# A nanobody against dimethyladenosine transferase

The surface covered by this nanobody was mostly a stretch of β-sheet, where acidic and basic side chains lay among exposed leucines, with a helix and loops at its margins. It belonged to dimethyladenosine transferase from Actinomycetota.

Target sequence: MAKPTQRSVSVERLIAAPAEKIFAVLTDPRRHCEIDGSGTLARLTTSNAPLTLGSTFSMRIKVGVSYTVKNRVLEFEENRLITWAHWQGQRWSYQLEPQPGGATLVRETFDWSTAKLPRSVELIGAHRKNVPNMEKTLERLAALVEAPADGD

Starting nanobody: QLQLVESGGGLVQAGGSLRLSCTASGFTYRMGWFRQGPGKEREFVASISYSGTFTDYADSVKGRFTISRDNAKNTLYLQMNSLKSEDTAVYYCAAVQVTTGRAVDSEDAYDYWGKGTRVTVSS

The two are predicted to dock like this:
């Protein structure tokens, strides 16, 4: 099978909320299940919120079988960037760019070029399956932070 | 309706350089370049966010092409260096005014398209 030419994918959405409100959700792993577009994130197992550089957090994943993944924050710039890595090396990033008029451009990136076994990611098709999940995550994130009040 | 007008295409020898421009008639959040070579499907070349902070390149052009924009002039640029015969194509400017969560290298992420400018790279 031919290799993919790129080992990252990015999705962007303009979200009608300030960067700090969006970033507060991203740095609170207790909120990650609310925005998860994959349908596989079952619950948070460990964390200390808010996340900062070097923070770890663990999530229970259900994809037929259940297993726990551990993540570590590798890049962090307050209200602008958070990247965490799966212990097998693939990375998830959120980049926030404030826009005129108070909205924020949010980029979500899945990068498996840094994975220990990038071909395993490709063999199971995760790189393709993640695109619609990433789109849904940004949609849910937008709905959460564009609401007039915290909560529901 | 937002309109996009490309310019700067032409004939250039392999190894040469060319700069494409695309002027938008109004505000855009993301702009990009796509190209269609003879007998090929249109393919992604590069994209850039409003501030210029987020840039993306196809692997085939990384290190040779540079995307940039001048928001005061509503103009997108593509600096193409070290041109190869494989770069021969019609280059299309693309843009979106509201980004709704599409992959940045996919055609369906862009709502507006220019008519294209032809680049021919000769040996």
């Amino acid at each position: 099978m031919a290799k993919p030419t790129q080992r990252s994918v990015s999705v962007e959405r303009l979200i009608a909320a300030p960067a700090e409100k969006i970033f507060a959700v991203l740095t609170d792993p207790r909120r990650h299940c609310e925005i998860d577009g994959s349908g596989t994130l079952a619950r948070l197992t460990t964390s200390n919120a808010p996340l900062t550089l070097g923070s770890t957090f663990s999530m229970r994943i259900k994809v037929g079988v259940s297993y726990t993944v551990k993540n570590r924050v590798l890049e962090f710039e307050e209200n602008r960037l958070i990247t965490w890595a799966h212990w097998q090396g693939q990375r998830w990033s959120y980049q926030l760019e404030p826009q005129p008029g108070g909205a924020t451009l949010v980029r979500e990136t899945f990068d498996w070029s840094t994975a220990k076994l990038p071909r395993s990611v490709e063999l199971i098709g995760a790189h393709r399956k993640n695109v619609p999940n990433m789109e849904k995550t940004l949609e849910r994130l937008a709905a959460l932070v564009e609401a007039p009040a915290d909560g529901d | 309706q937002l309109q996009l007008v490309e310019s700067g295409g032409g004939l250039v020898q392999a190894g040469g350089s060319l700069r494409l421009s695309c002027t938008a008639s109004g505000f855009t959040y993301r702009m990009g370049w796509f190209r269609q070579g003879p007998g090929k499907e249109r393919e992604f070349v590069a994209s850039i966010s409003y501030s210029g902070t987020f840039t993306d390149y196809a692997d085939s052009v990384k290190g040779r092409f540079t995307i940039s924009r001048d928001n005061a002039k509503n103009t997108l640029y593509l600096q193409m260096n070290s041109l190869k015969s494989e770069d021969t194509a019609v280059y299309y400017c693309a843009a979106v005014q509201v980004t709704t969560g599409r992959a940045v290298d996919s055609e369906d992420a862009y709502d507006y398209w220019g008519k294209g400018t032809r680049v021919t790279v000769s040996s």

Every structure and binding outcome here came from computation, with nothing measured. Residues are numbered sequentially along each chain, without an antibody numbering scheme. Each variant was made from, and compared with, the best nanobody so far, which we will call the template.

## CDR3 along the target's first strand

Thr100 to Gln, together with Arg102 to Asn, lowered predicted affinity. Thr100 had made a backbone hydrogen bond with target Arg13, while Arg102 only grazed target Ser10, Val11, Glu12 and Glu135. The variant could not be placed reliably, and the pairing left each mutation's share unclear.

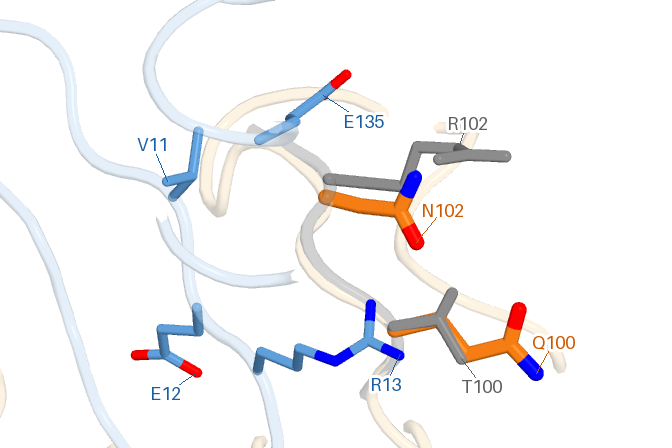
Thr100 to Gln and Arg102 to Asn near target Val11, Glu12, Arg13 and Glu135, with old side chains gray, new ones orange and target residues blue. Only one of the repeated predictions is pictured each time, with dashes for its possible hydrogen bonds; a bond that most other predictions lack is treated as absent in the text.

Arg102 to Ser, on its own, also underperformed in silico. No dependable binding geometry emerged, and the arginine's faint contacts did not explain why it mattered.

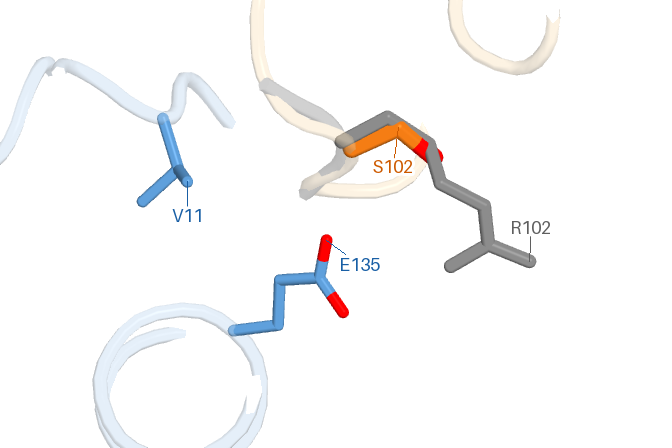
Arg102 to Ser beside target Val11 and Glu135.

Val104 to Tyr was predicted to impair binding. Valine had paired its backbone with that of target Ser10 and rested against Ser10 and Glu12. The larger, hydroxyl-bearing side chain may have disturbed this arrangement, though the modelled complex was too uncertain to show it.

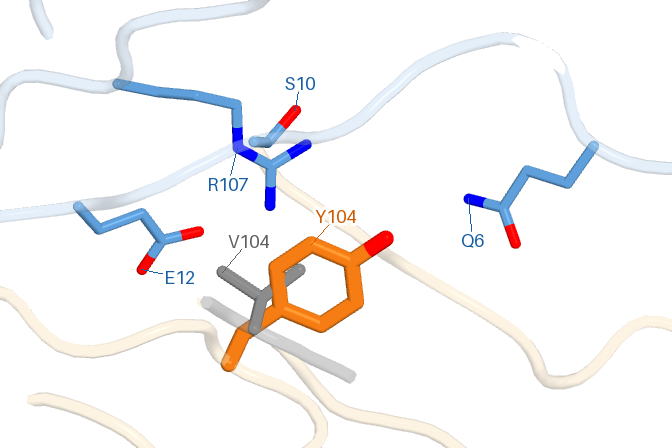
Val104 to Tyr among target Gln6, Ser10, Glu12 and Arg107.

For Thr100 to Asp with Val104 to Asn, the predicted effect was negative, and the starting design remained the template. Both original residues had made backbone hydrogen bonds along the target strand, at Arg13 and Ser10 respectively. Either replacement could have left the nanobody without a settled position.

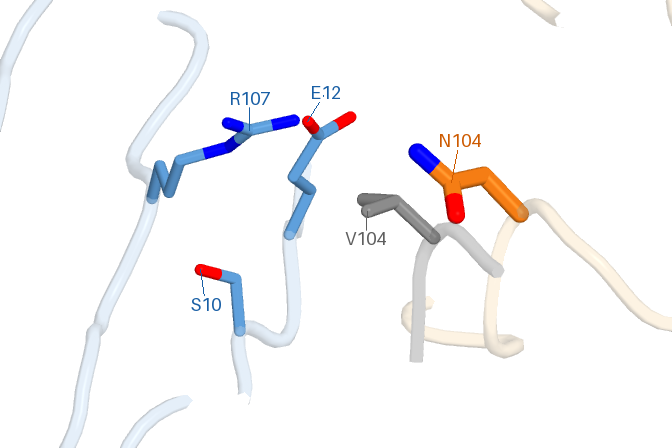
Val104 to Asn beside target Ser10, Glu12 and Arg107.

## The sheet and its neighbouring helix

Gly52 to Gln with Gly101 to Ser raised predicted affinity, and both entered the template. Gly52 had lacked a steady partner, and Gln52 only brushed target Glu97. Gly101 had paired backbones with target Glu12. Ser101 instead hydrogen-bonded to target Arg13 and to the helix backbone at Glu135 and Glu139, while nestling against Arg13 and Glu135.

Binder Arg102 now supplied the backbone bond to target Glu12, and binder Ser49 gained a hydrogen bond to target Glu97. A small hydroxyl side chain linking strand and helix was a plausible source of the gain, but neither mutation was tested alone.

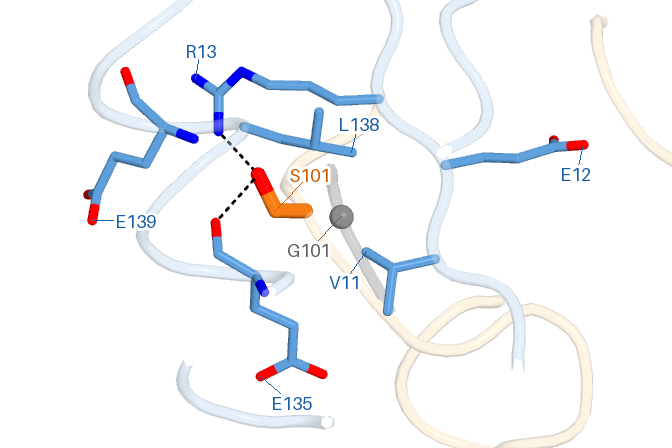
Gly101 to Ser with target Glu12, Arg13, Glu135 and Glu139.

Tyr29 to Phe with Ala103 to Phe was predicted to be very harmful. Tyr29 had leaned on target Leu14 and Gln99, and Ala103 had made a backbone hydrogen bond with target Glu135. No credible complex remained. A ring at 103 may have crowded the helix, although the lost hydroxyl at 29 could also have mattered.

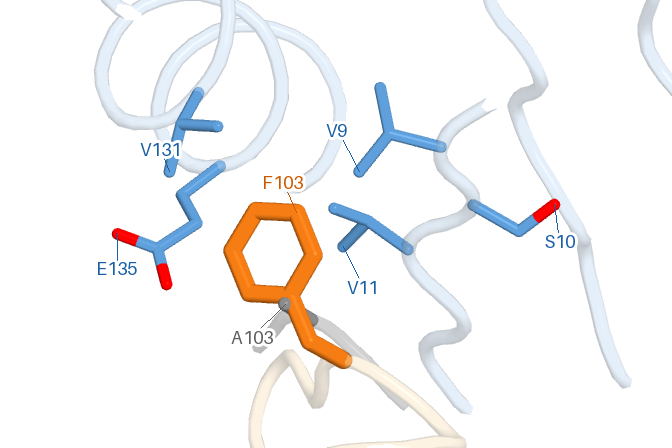
Ala103 to Phe near target Val9, Val11, Val131 and Glu135.

With Arg30 to His, predicted affinity was far lower. Arginine had lain against target Glu12 and formed a salt bridge with it, despite the nearby positive charge of target Arg107. Histidine, shorter and mostly neutral, probably could not replace that bridge, and its placement was unresolved.

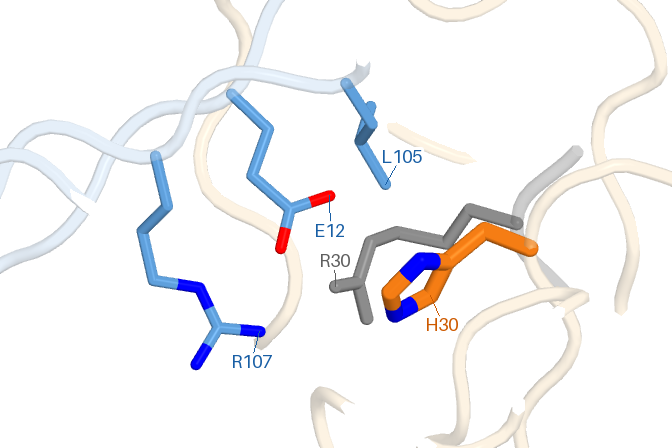
Arg30 to His beside target Glu12, Leu105 and Arg107.

Ser101 to Gln underperformed badly in silico. Serine had fitted between target Arg13 and the helix, hydrogen-bonding to both. Glutamine can also make hydrogen bonds, so the absence of a reliable complex suggested that it was too long for this space.

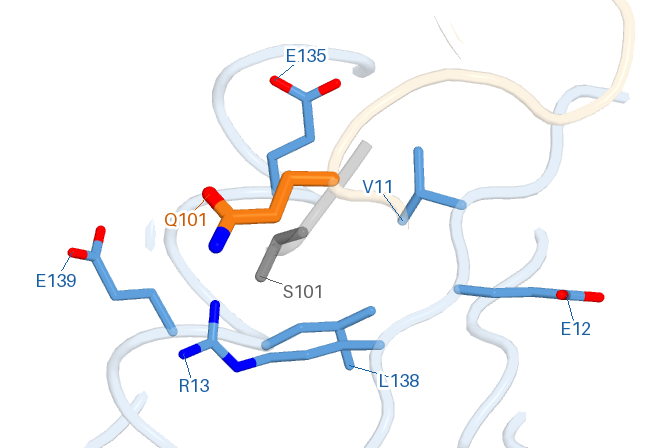
Ser101 to Gln with target Arg13, Glu135, Leu138 and Glu139.

## The charged face of the sheet

Thr53 to Glu had a negative predicted effect. Threonine had hydrogen-bonded to target Glu97. Glutamate reached target Arg80 for a salt bridge, but also brought its negative charge close to that same Glu97. The new bridge apparently did not pay for the repulsion and the lost bond.

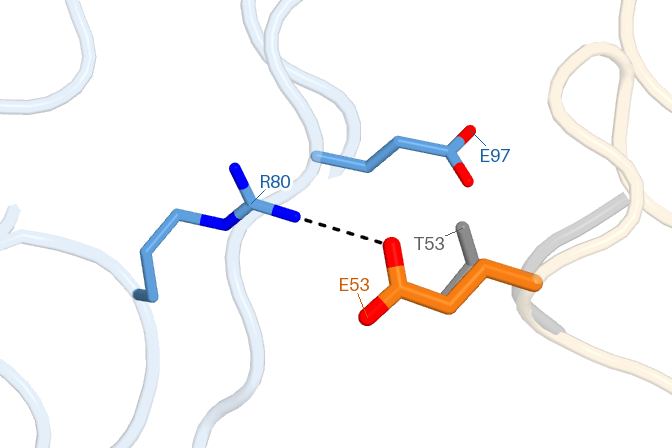
Thr53 to Glu with target Arg80 and Glu97.

Asp56 to Glu was predicted to impair binding severely. Aspartate had formed a salt bridge with target Arg107, and the variant found no convincing fit. Because glutamate kept the charge and added just one methylene, the likely problem was where that charge sat.

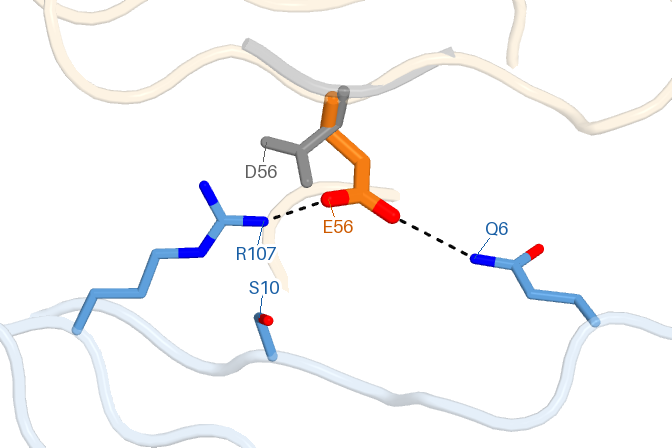
Asp56 to Glu near target Gln6, Ser10 and Arg107.

Arg30 to Lys outperformed the template in silico and was carried forward. Lysine kept the salt bridge to target Glu12, with less packing, and remained near target Arg107. Elsewhere, binder Thr53 settled against target Glu97 as binder Phe54 lost touch with it, and binder Val104 gained contact with target Val11 and Arg107. The smaller charged group may have let these neighbours seat better.

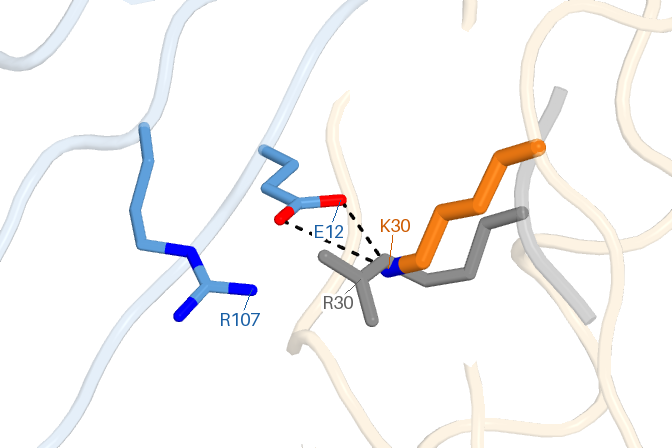
Arg30 to Lys beside target Glu12 and Arg107.

## The rim and centre of the interface

Ser51 to Tyr was predicted to improve binding, and it joined the template. This CDR2 position kept its backbone hydrogen bond and packing with target Glu97, while the ring extended to target Pro98 and Pro100. Aromatic rings sit well against prolines, which probably explained the gain. Binder Lys30 also picked up packing against target Glu12.

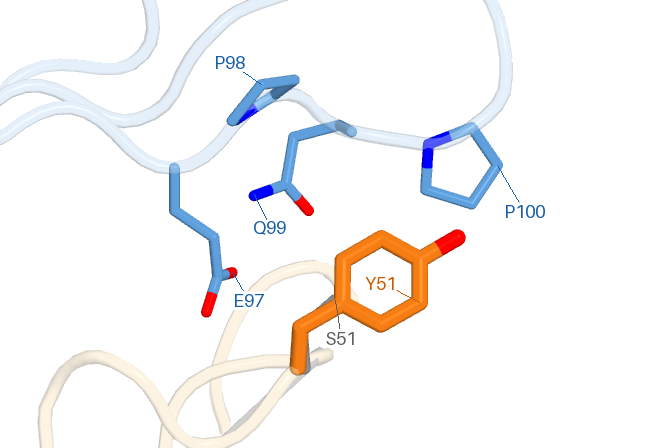
Ser51 to Tyr along target Glu97, Pro98, Gln99 and Pro100.

Phe54 to Lys with Val104 to Asn gave much lower predicted affinity. Phe54 had covered target Gln95, Leu105 and Arg107, while Val104 lay against target Ser10, Val11, Glu12 and Arg107. The variant had no trustworthy placement. Losing two hydrophobic side chains and adding a positive charge near target Arg107 were plausible costs, but they could not be separated.

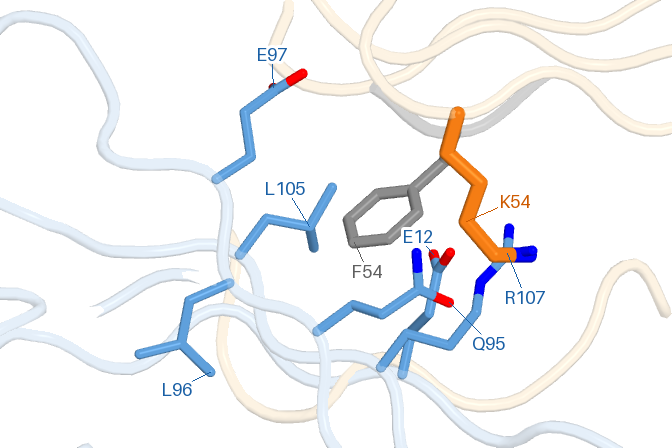
Phe54 to Lys, with the variant laid onto the template's pose, near target Gln95, Glu97, Leu105 and Arg107.

The reversal, Lys30 to Arg, underperformed in silico. The salt bridge to target Glu12 survived and binder Phe54 touched target Glu97 again, but binder Val104 lost its backbone bond and packing with target Ser10. That loss may have outweighed the relief of binder Asp56 no longer sitting near the like-charged target Glu12.

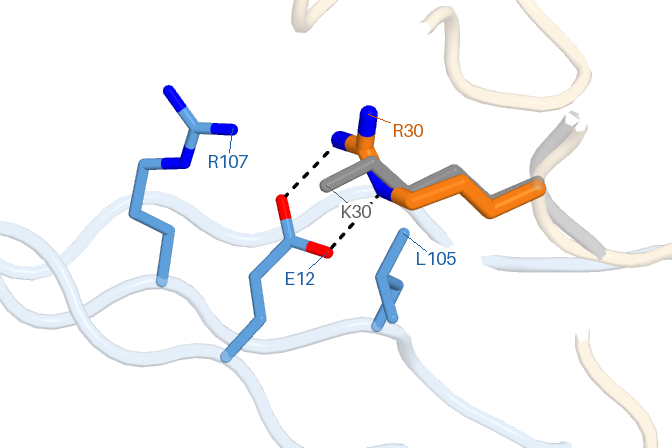
Lys30 to Arg beside target Glu12, Leu105 and Arg107.

## CDR1 and the flanks of CDR3

Phe27 to Leu was predicted to be harmless, but offered no gain and was not kept. Both side chains rested on target Pro100, suggesting that a nonaromatic hydrophobe sufficed. Binder Thr99 lost its backbone hydrogen bond with target Arg13 at no evident cost.

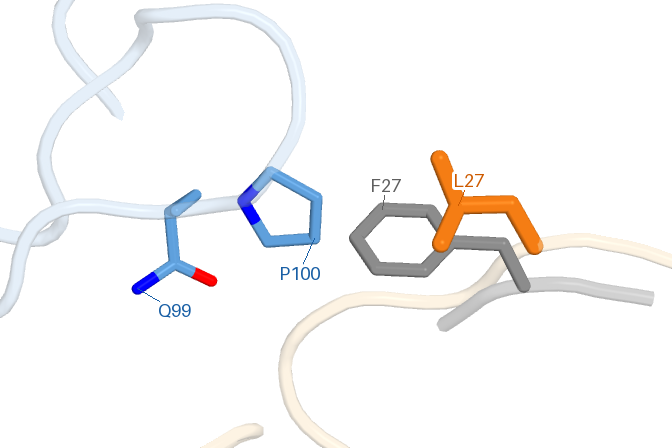
Phe27 to Leu near target Gln99 and Pro100.

Lys30 to Asn lowered predicted affinity. Asparagine still hydrogen-bonded to target Glu12, but gave up the salt bridge and packing. Attraction to that glutamate seemed worth more than avoiding the like charge of target Arg107.

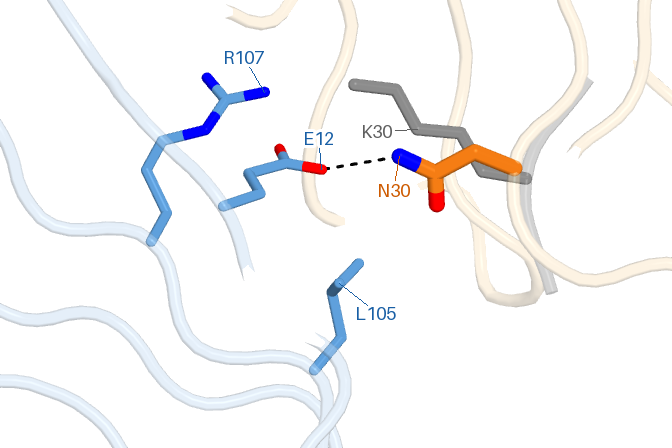
Lys30 to Asn with target Glu12, Leu105 and Arg107.

Val104 to Phe left predicted affinity about level, so valine stayed. The ring retained packing with target Ser10 and Glu12, but lost the backbone bond and the contacts with target Val11 and Arg107. Binder Lys30 also lost its packing with target Glu12. The contacts did not explain why phenylalanine was tolerated when tyrosine was not, and the two were tried on different templates.

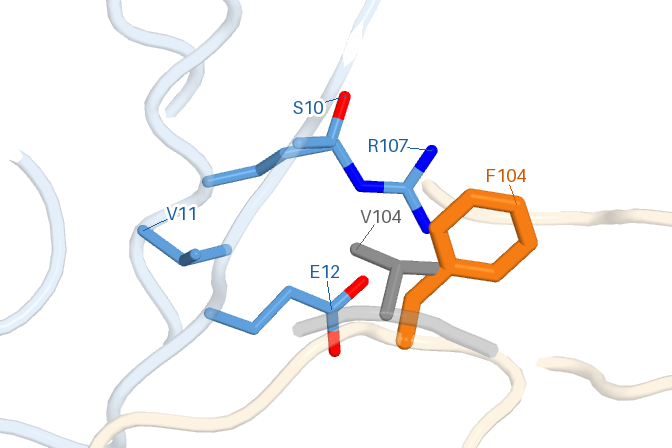
Val104 to Phe among target Ser10, Val11, Glu12 and Arg107.

The predicted effect of Thr99 to Gln was roughly neutral, and the template was unchanged. Glutamine still lay against target Leu14 but dropped the backbone hydrogen bond with target Arg13, which again looked dispensable.

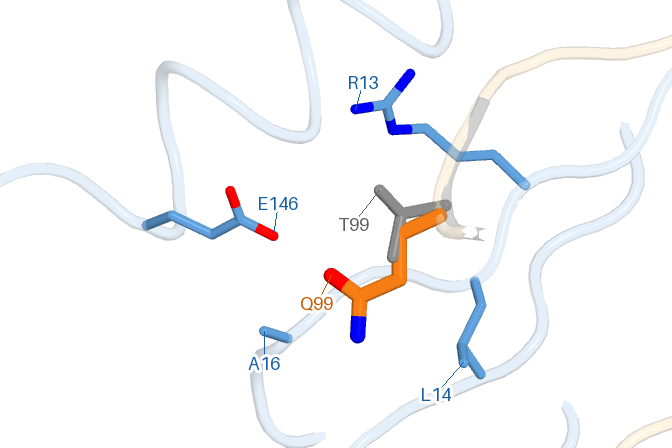
Thr99 to Gln near target Arg13, Leu14, Ala16 and Glu146.

## The whole interface

The best design overall carried Arg30 to Lys, Ser51 to Tyr, Gly52 to Gln and Gly101 to Ser. It far outperformed the start in silico, with an interface predicted at moderate confidence.

Final nanobody: QLQLVESGGGLVQAGGSLRLSCTASGFTYKMGWFRQGPGKEREFVASISYYQTFTDYADSVKGRFTISRDNAKNTLYLQMNSLKSEDTAVYYCAAVQVTTSRAVDSEDAYDYWGKGTRVTVSS

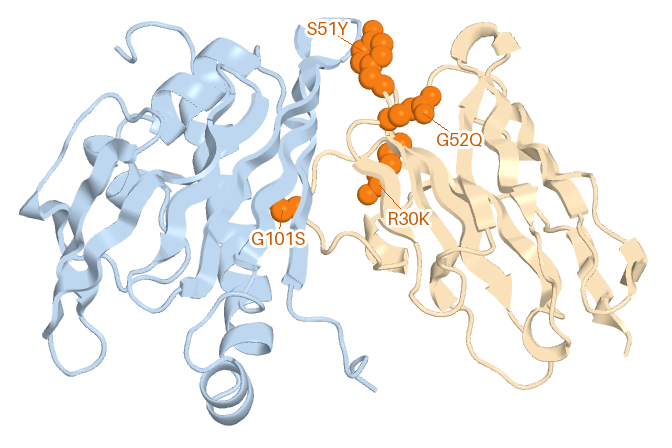
The whole final complex, with the target pale blue, the binder pale orange and side chains that differ from the start as orange spheres.

On the sheet, the predictions favored closely fitted charges: binder Lys30 facing target Glu12, and binder Asp56 facing target Arg107. Target Glu97 was served by neutral hydrogen-bond donors, binder Ser49 and Thr53. The favored design also set the ring of binder Tyr51 on target Pro98 and Pro100, and kept binder Phe54 over target Leu105.

In CDR3, they favored a small polar serine at 101 beside the helix, arginine at 102, and a hydrophobic valine or phenylalanine at 104. Binder positions 27 and 99 each tolerated the one replacement tried. The changes to avoid, by these predictions, were an acid at 53, a longer side chain at 56 or 101, serine at 102, tyrosine at 104, and loss of the positive charge at 30.